Researcher: The target is an OmpR/PhoB-type domain-containing protein from an unclassified Mesorhizobium, possibly just one domain: MPTPAEIRLIYLMGQLAHNQSIVSKQDILVGLLNHEGSPTTDAISLLASMHHTLQWTRQSLHEAEAVYRARYAE

The starting binder is a nanobody, numbered sequentially rather than by an antibody scheme: EVQLLESGGGLVQPGGSLRLSCAASGFTFNFYLMSWVRQAPGKGPEWVSGIVIKLGLIYYADSVKGRFTISRDNSKNTLYLQMNSLRAEDTAVYYCARTDFVDGTLTIDYRGQGTLVTVSS

Structure prediction before any mutation:
């Protein structure tokens, strides 16, 4: 069974994958709205918020990986 | 969008071997804890093995350690379970599952339709 440190890594990795997916989908939506000449302001604001969450998740995962390697790699 | 398709089940004698496959699509399966979960007739689900490809983490239930091997094909988004030294108690429907931890408890996000493994004389 995974250790608590491994459970956190597994959780954050899944969050990274999820956040990347929703950014990609929202980016496609913005492109479609722009092509149709539809308003994009709200969709772009949401995309920016999703990018901030994605950056936070990447940083959190990087930090969690460093802790894991320092503690459990041996 | 998320699809998980198991194959490779069948009838095998005790002591025999089988290799299960799971084709994954619609998500970045390398990032998730991908698991094999089995359900024997009249019993609840039992977690068998898991892998997080991106983290290089592999896990086995004690009941299958040394007999089963989880692996993947890097080019095909495909997960495998090599099952050796099969026993009657390994008889179950085997599911490929995307799993995660919620409050420290392993949960199933998505699973396939399952593939039946029967170990019988």
């Amino acid at each position: 069974m995974p250790t608590p440190a491994e459970i956190r890594l597994i959780y954050l990795m899944g969050q990274l994958a999820h956040n990347q997916s929703i950014v990609s989908k929202q980016d496609i939506l913005v492109g479609l709205l722009n092509h149709e000449g539809s308003p994009t302001t709200d969709a772009i604001s949401l995309l920016a918020s999703m990018h901030h969450t994605l950056q936070w998740t990447r940083q959190s995962l990087h930090e969690a990986e460093a802790v894991y390697r320092a503690r459990y790699a041996e | 969008e998320v699809q998980l398709l198991e194959s490779g089940g069948g009838l095998v004698q005790p002591g025999g071997s089988l290799r299960l496959s799971c084709a994954a699509s619609g998500f970045t399966f390398n990032f998730y804890l991908m698991s094999w979960v089995r359900q024997a007739p009249g019993k609840g689900p039992e977690w068998v093995s898991g892998i997080v490809i991106k983290l290089g983490l592999i896990y086995y239930a004690d009941s299958v350690k040394g007999r089963f091997t989880i692996s993947r094909d890097n080019s095909k988004n495909t997960l495998y379970l090599q099952m050796n030294s099969l026993r009657a108690e390994d008889t179950a429907v085997y599911y490929c599952a995307r799993t995660d931890f919620v409050d420290g408890t392993l949960t199933i996000d998505y699973r396939g339709q399952g593939t039946l493994v029967t170990v019988s004389s």

Where does it sit?

Modeller: On the target's N-terminal Met1 and Pro2 and the largely nonpolar helix face that follows. CDR1 covers target Ile10, Met13, Gly14, Leu16 and Ala17, CDR2 stretches from the N-terminus past Glu6 to Met13, and CDR3 meets Pro2, Ile7 and Ile10. All structures and outcomes here are computed, not measured.

Researcher: How does Phe31Glu/Tyr32Phe compare with the starting design, our first reference?

Modeller: It probably underperforms. In the reference, Phe31 rests on target Met13, Leu16 and Ala17, and Tyr32 on target Gly14 and Ala17. The variant has no reliable pose. A charge on that nonpolar patch may be costly, though the lost hydroxyl could also matter.

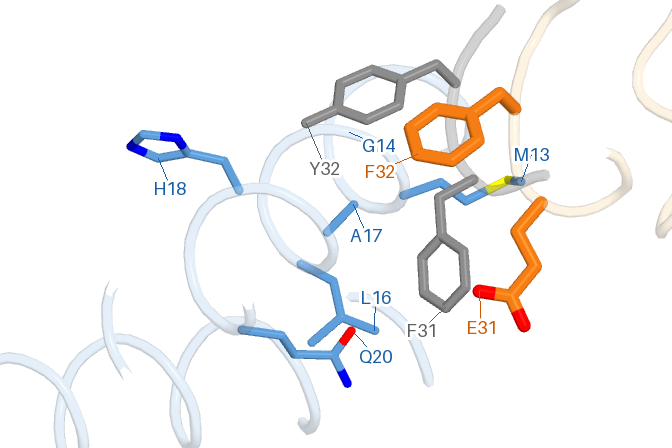
Phe31Glu/Tyr32Phe near target Met13, Gly14, Leu16 and Ala17, with old side chains gray, new ones orange and target residues blue. Dashes in these pictures mark polar contacts in a single prediction; the description keeps to bonds found in a majority of the models.

Researcher: Suppose Asn30Asp/Tyr59Trp were introduced. What would happen to binding?

Modeller: It would likely improve, making this the reference. In CDR2, Trp59 keeps tyrosine's contact with target Pro2 and hydrogen bond to Glu6, and trades Met1 for Ile10. Binder framework Trp47 picks up target Met1. Position 30 makes no lasting contact either way, so the larger ring is the likelier cause.

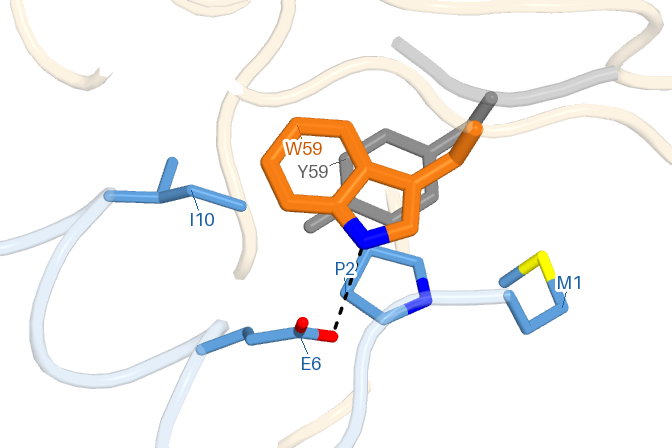
Tyr59Trp beside target Met1, Pro2, Glu6 and Ile10.

Researcher: Does Tyr32Trp/Leu55Trp strengthen binding?

Modeller: No, predicted binding gets much weaker. In the reference, CDR2's Leu55 lies against target Leu9 and Met13, with a backbone hydrogen bond to target Arg69. The variant cannot be placed confidently, perhaps because tryptophan is too bulky at one or both positions.

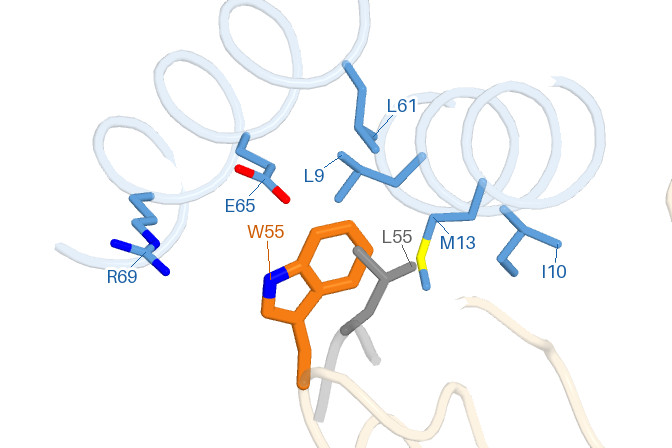
Leu55Trp near target Leu9, Met13 and Arg69.

Researcher: How does Phe31Asn/Trp59Tyr compare?

Modeller: It probably falls far below the reference, and its pose is uncertain. Tyr59 is tolerated in the starting design, so suspicion falls mainly on small, polar Asn31, a poor cover for target Met13 and Leu16.

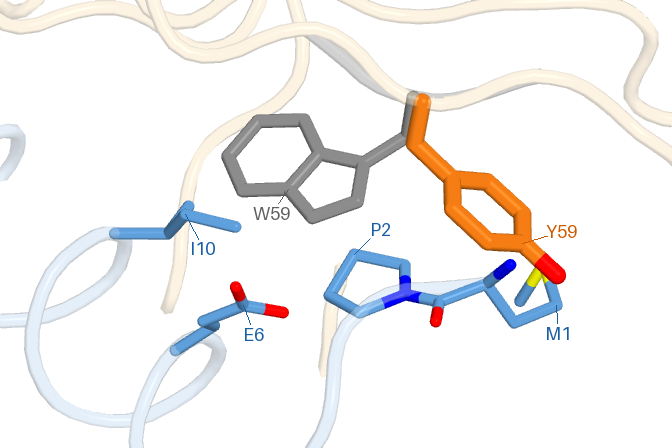
Trp59Tyr overlaid near target Pro2, Glu6 and Ile10.

Researcher: What would Phe31His/Leu33Ile do to binding?

Modeller: It would probably weaken greatly. The nanobody sits differently: position 31 leaves its patch for target Tyr72, and position 33 leaves target Ile10 for Met13 and Tyr68. A more polar ring or altered branching may undermine CDR1's original fit.

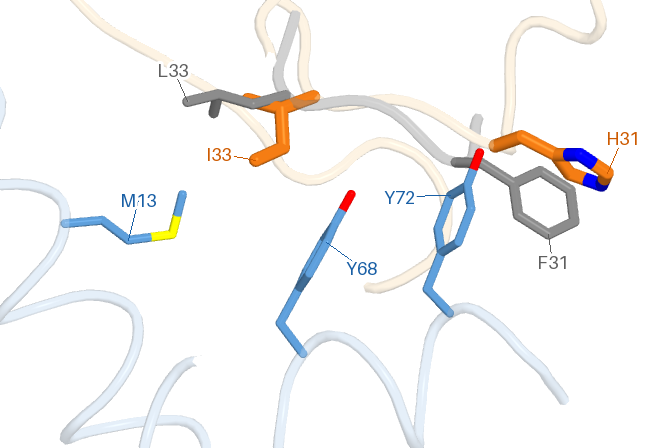
Phe31His/Leu33Ile overlaid near target Met13, Tyr68 and Tyr72.

Researcher: Does Asp100Asn/Phe101Tyr strengthen binding?

Modeller: Yes, it is predicted to, and it becomes the reference. In CDR3, position 100 only grazes target Ile10 and Tyr11, before and after. Tyr101 keeps target Pro2, Ile7 and Ile10 but loses Met1. These contacts don't explain the gain, although removing a charge near nonpolar surface might help.

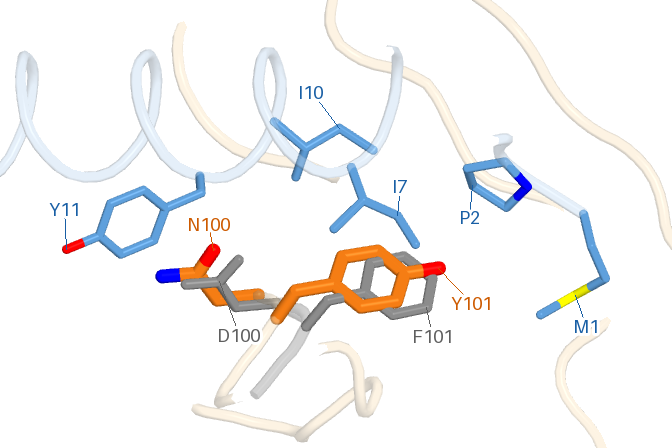
Asp100Asn/Phe101Tyr beside target Pro2, Ile7, Ile10 and Tyr11.

Researcher: How does Phe31Tyr/Leu57Val fare?

Modeller: It probably underperforms by a wide margin, with no dependable pose. Tyrosine brings a hydroxyl to the nonpolar patch, while valine shortens a CDR2 side chain that leans on target Tyr68. Either could be responsible.

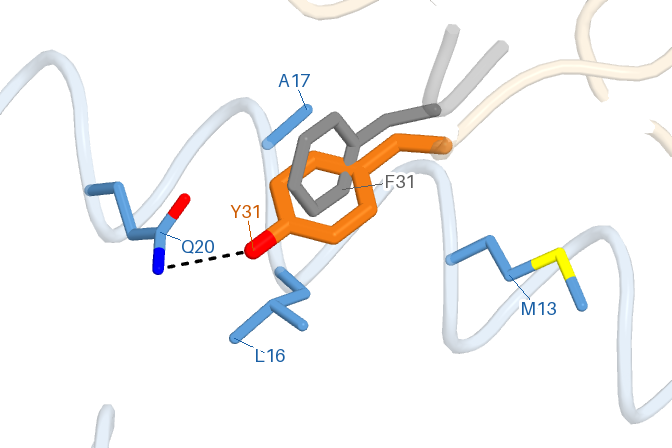
Phe31Tyr near target Met13, Leu16 and Ala17.

Researcher: Suppose the binder carried Phe31Leu/Leu33Lys.

Modeller: Binding would likely drop sharply, and no clear pose emerges. Leu31 stays hydrophobic but is smaller, while Lys33 puts a charge where leucine meets target Ile10. Burying that charge is plausibly the greater cost.

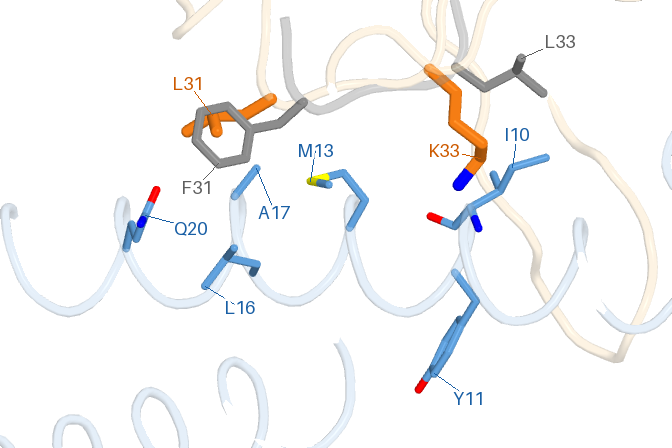
Phe31Leu/Leu33Lys overlaid near target Ile10, Met13 and Leu16.

Researcher: Does Leu57Asp/Tyr101Trp tighten binding?

Modeller: No, modelled binding is far weaker, and the placement is unresolved. Aspartate replaces a nonpolar partner of target Tyr68, and tryptophan may not fit where Tyr101 meets target Pro2, Ile7 and Ile10.

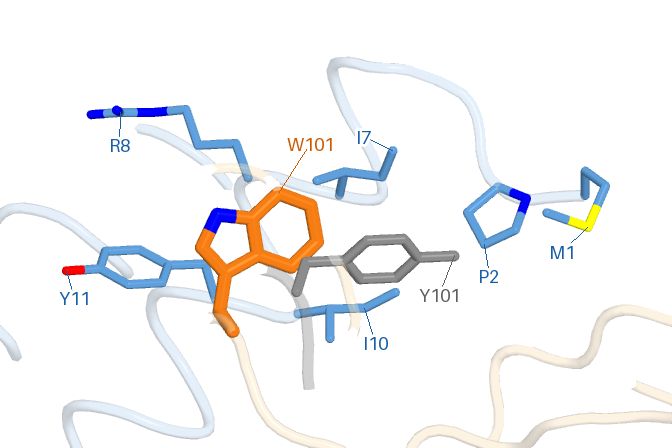
Tyr101Trp overlaid near target Pro2, Ile7 and Ile10.

Researcher: How does Thr28Met/Phe31Asn measure up?

Modeller: It probably trails the reference badly, without a trustworthy pose. Thr28 in CDR1 only brushes target Ala17, so losing Phe31's broader hydrophobic contact seems the likelier problem.

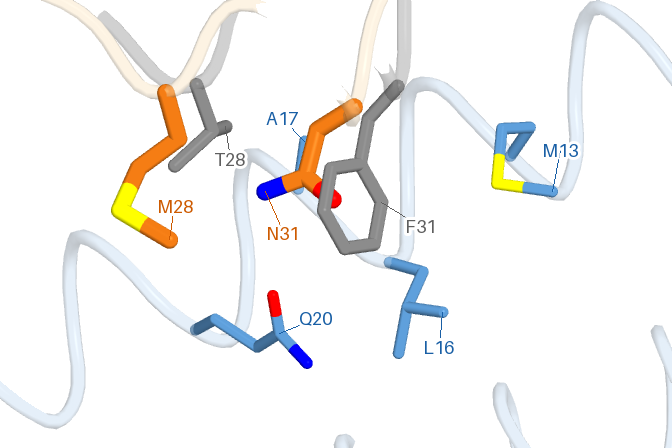
Thr28Met/Phe31Asn overlaid near target Met13, Leu16 and Ala17.

Researcher: What would Phe31Asn/Trp59Tyr do in the current reference?

Modeller: Binding would probably weaken greatly again, with the pose in doubt. The CDR3 mutations apparently cannot make up for smaller side chains against target Met13 and Ile10.

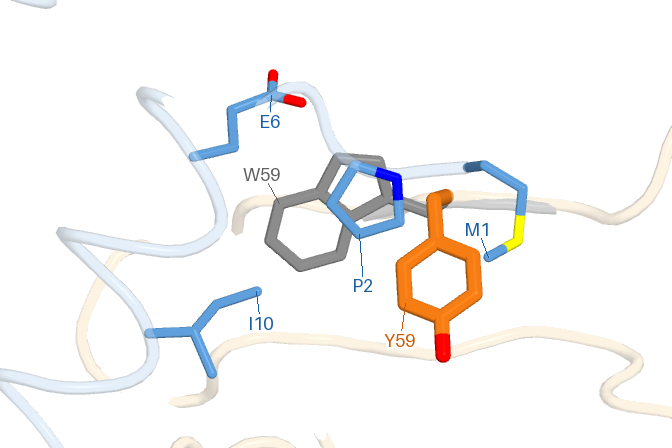
Trp59Tyr overlaid beside target Met1, Pro2, Glu6 and Ile10.

Researcher: Does Phe31Trp/Leu33Val strengthen binding?

Modeller: No, it is expected to be much weaker, and no convincing pose appears. Both residues remain hydrophobic, which suggests shape matters too: Trp31 may crowd its patch, and Val33 may fall short of target Ile10.

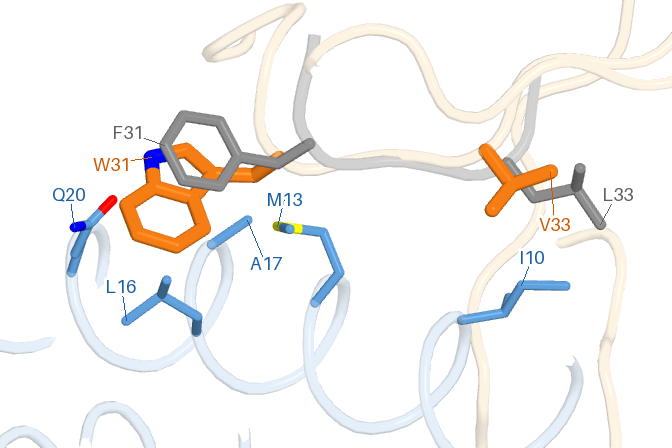
Phe31Trp/Leu33Val overlaid near target Ile10, Met13 and Leu16.

Researcher: How does Thr28Pro/Phe31Met compare?

Modeller: It probably outperforms the reference, and replaces it. Met31 covers target Met13, Leu16 and Ala17 as phenylalanine does, and Pro28, like threonine, just skims target Ala17. The unchanged contacts leave the gain unexplained. Flexible methionine may fit the helix more closely, or proline may steady CDR1.

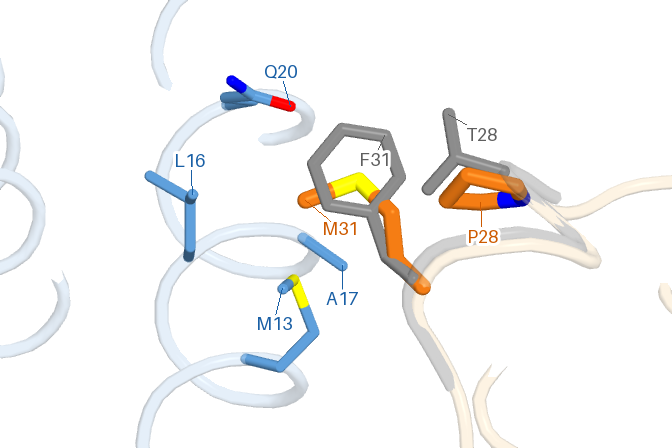
Thr28Pro/Phe31Met beside target Met13, Leu16 and Ala17.

Researcher: Suppose Met31Phe/Leu55Trp were introduced.

Modeller: Binding would likely weaken severely, leaving no reliable pose. Phe31 works in earlier references, albeit without Pro28, whereas both variants containing Trp55 do poorly. That suggests crowding around target Leu9 and Met13.

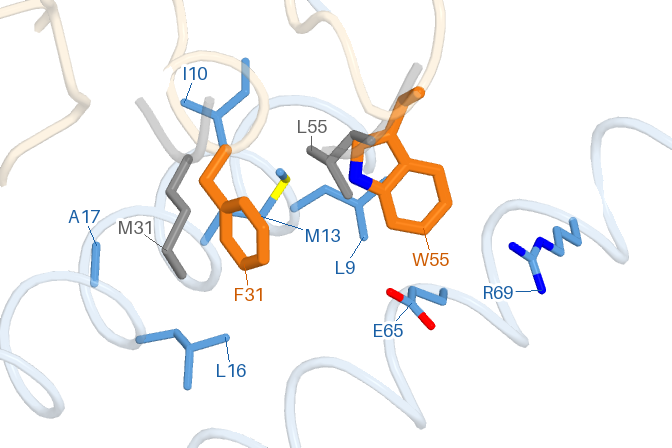
Met31Phe/Leu55Trp near target Leu9, Met13, Leu16 and Arg69.

Researcher: Does Pro28Leu/Leu55Asp improve binding?

Modeller: No, predicted binding falls steeply, and the pose is unclear. Although target Arg69 is nearby, aspartate cannot reproduce leucine's hydrophobic contact with target Leu9 and Met13. Losing proline might also loosen CDR1.

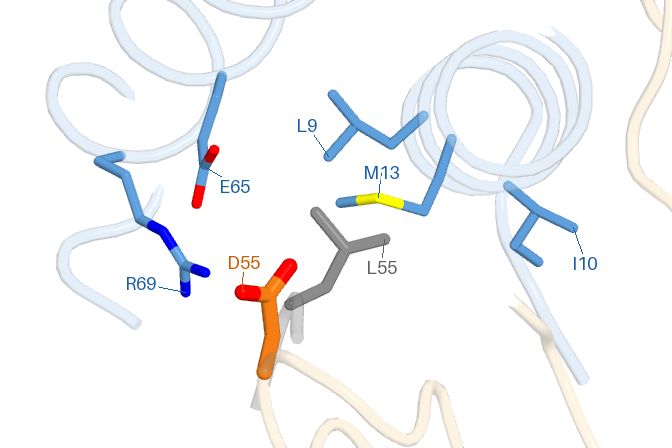
Leu55Asp overlaid near target Leu9, Met13, Glu65 and Arg69.

Researcher: How does Leu57Pro/Tyr101Trp fare?

Modeller: It probably does far worse than the reference and has no settled placement. Proline may distort CDR2 where Leu57 meets target Tyr68. Trp101 may again be too large, but both variants containing it also lose Leu57, so the effects cannot be separated.

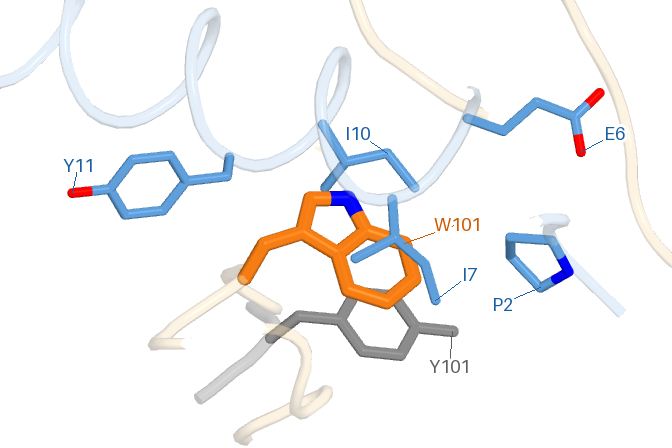
Tyr101Trp overlaid beside target Pro2, Glu6, Ile7 and Ile10.

Researcher: What would happen with Tyr32Asn/Tyr101Ala?

Modeller: Binding would probably be much weaker, with no credible pose. The binder loses one ring over target Gly14 and Ala17 and another over Pro2, Ile7 and Ile10, and the small replacements presumably leave gaps.

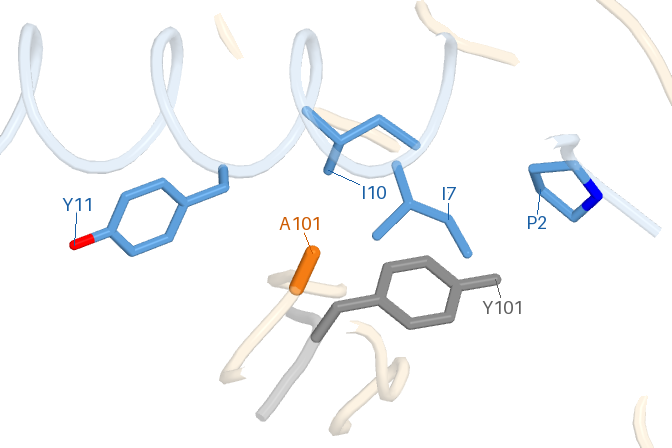
Tyr101Ala near target Pro2, Ile7 and Ile10.

Researcher: Which design comes out best?

Modeller: The one carrying Thr28Pro/Asn30Asp/Phe31Met/Tyr59Trp/Asp100Asn/Phe101Tyr. It is predicted to bind far better than the start, with moderate confidence in its interface: EVQLLESGGGLVQPGGSLRLSCAASGFPFDMYLMSWVRQAPGKGPEWVSGIVIKLGLIWYADSVKGRFTISRDNSKNTLYLQMNSLRAEDTAVYYCARTNYVDGTLTIDYRGQGTLVTVSS

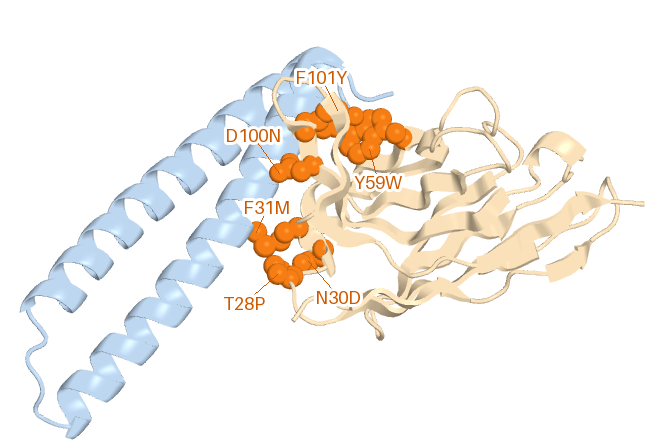
The final complex, with the target pale blue, the binder pale orange and side chains that differ from the start as orange spheres.

Researcher: What does this target want from a binder?

Modeller: The predictions favor closely fitted hydrophobic cover along its first helix. Toward the target's N-terminus, that means binder Trp59, which also hydrogen-bonds to target Glu6, with binder Leu33 and a tyrosine or phenylalanine at 101, all gathered around target Ile10. Farther along, they favor methionine or phenylalanine at binder position 31 and tyrosine at 32. Binder leucines at 55 and 57 cover target Leu9, Met13 and Tyr68, while binder Trp47 and Lys54 add contacts with target Met1 and Met13, respectively.

They disfavor swapping the hydrophobic contacts for charged or small polar residues, and variants with tryptophan at binder positions 31, 32, 55 or 101 all fare poorly. Because the mutations come in pairs, each single-position preference remains an inference.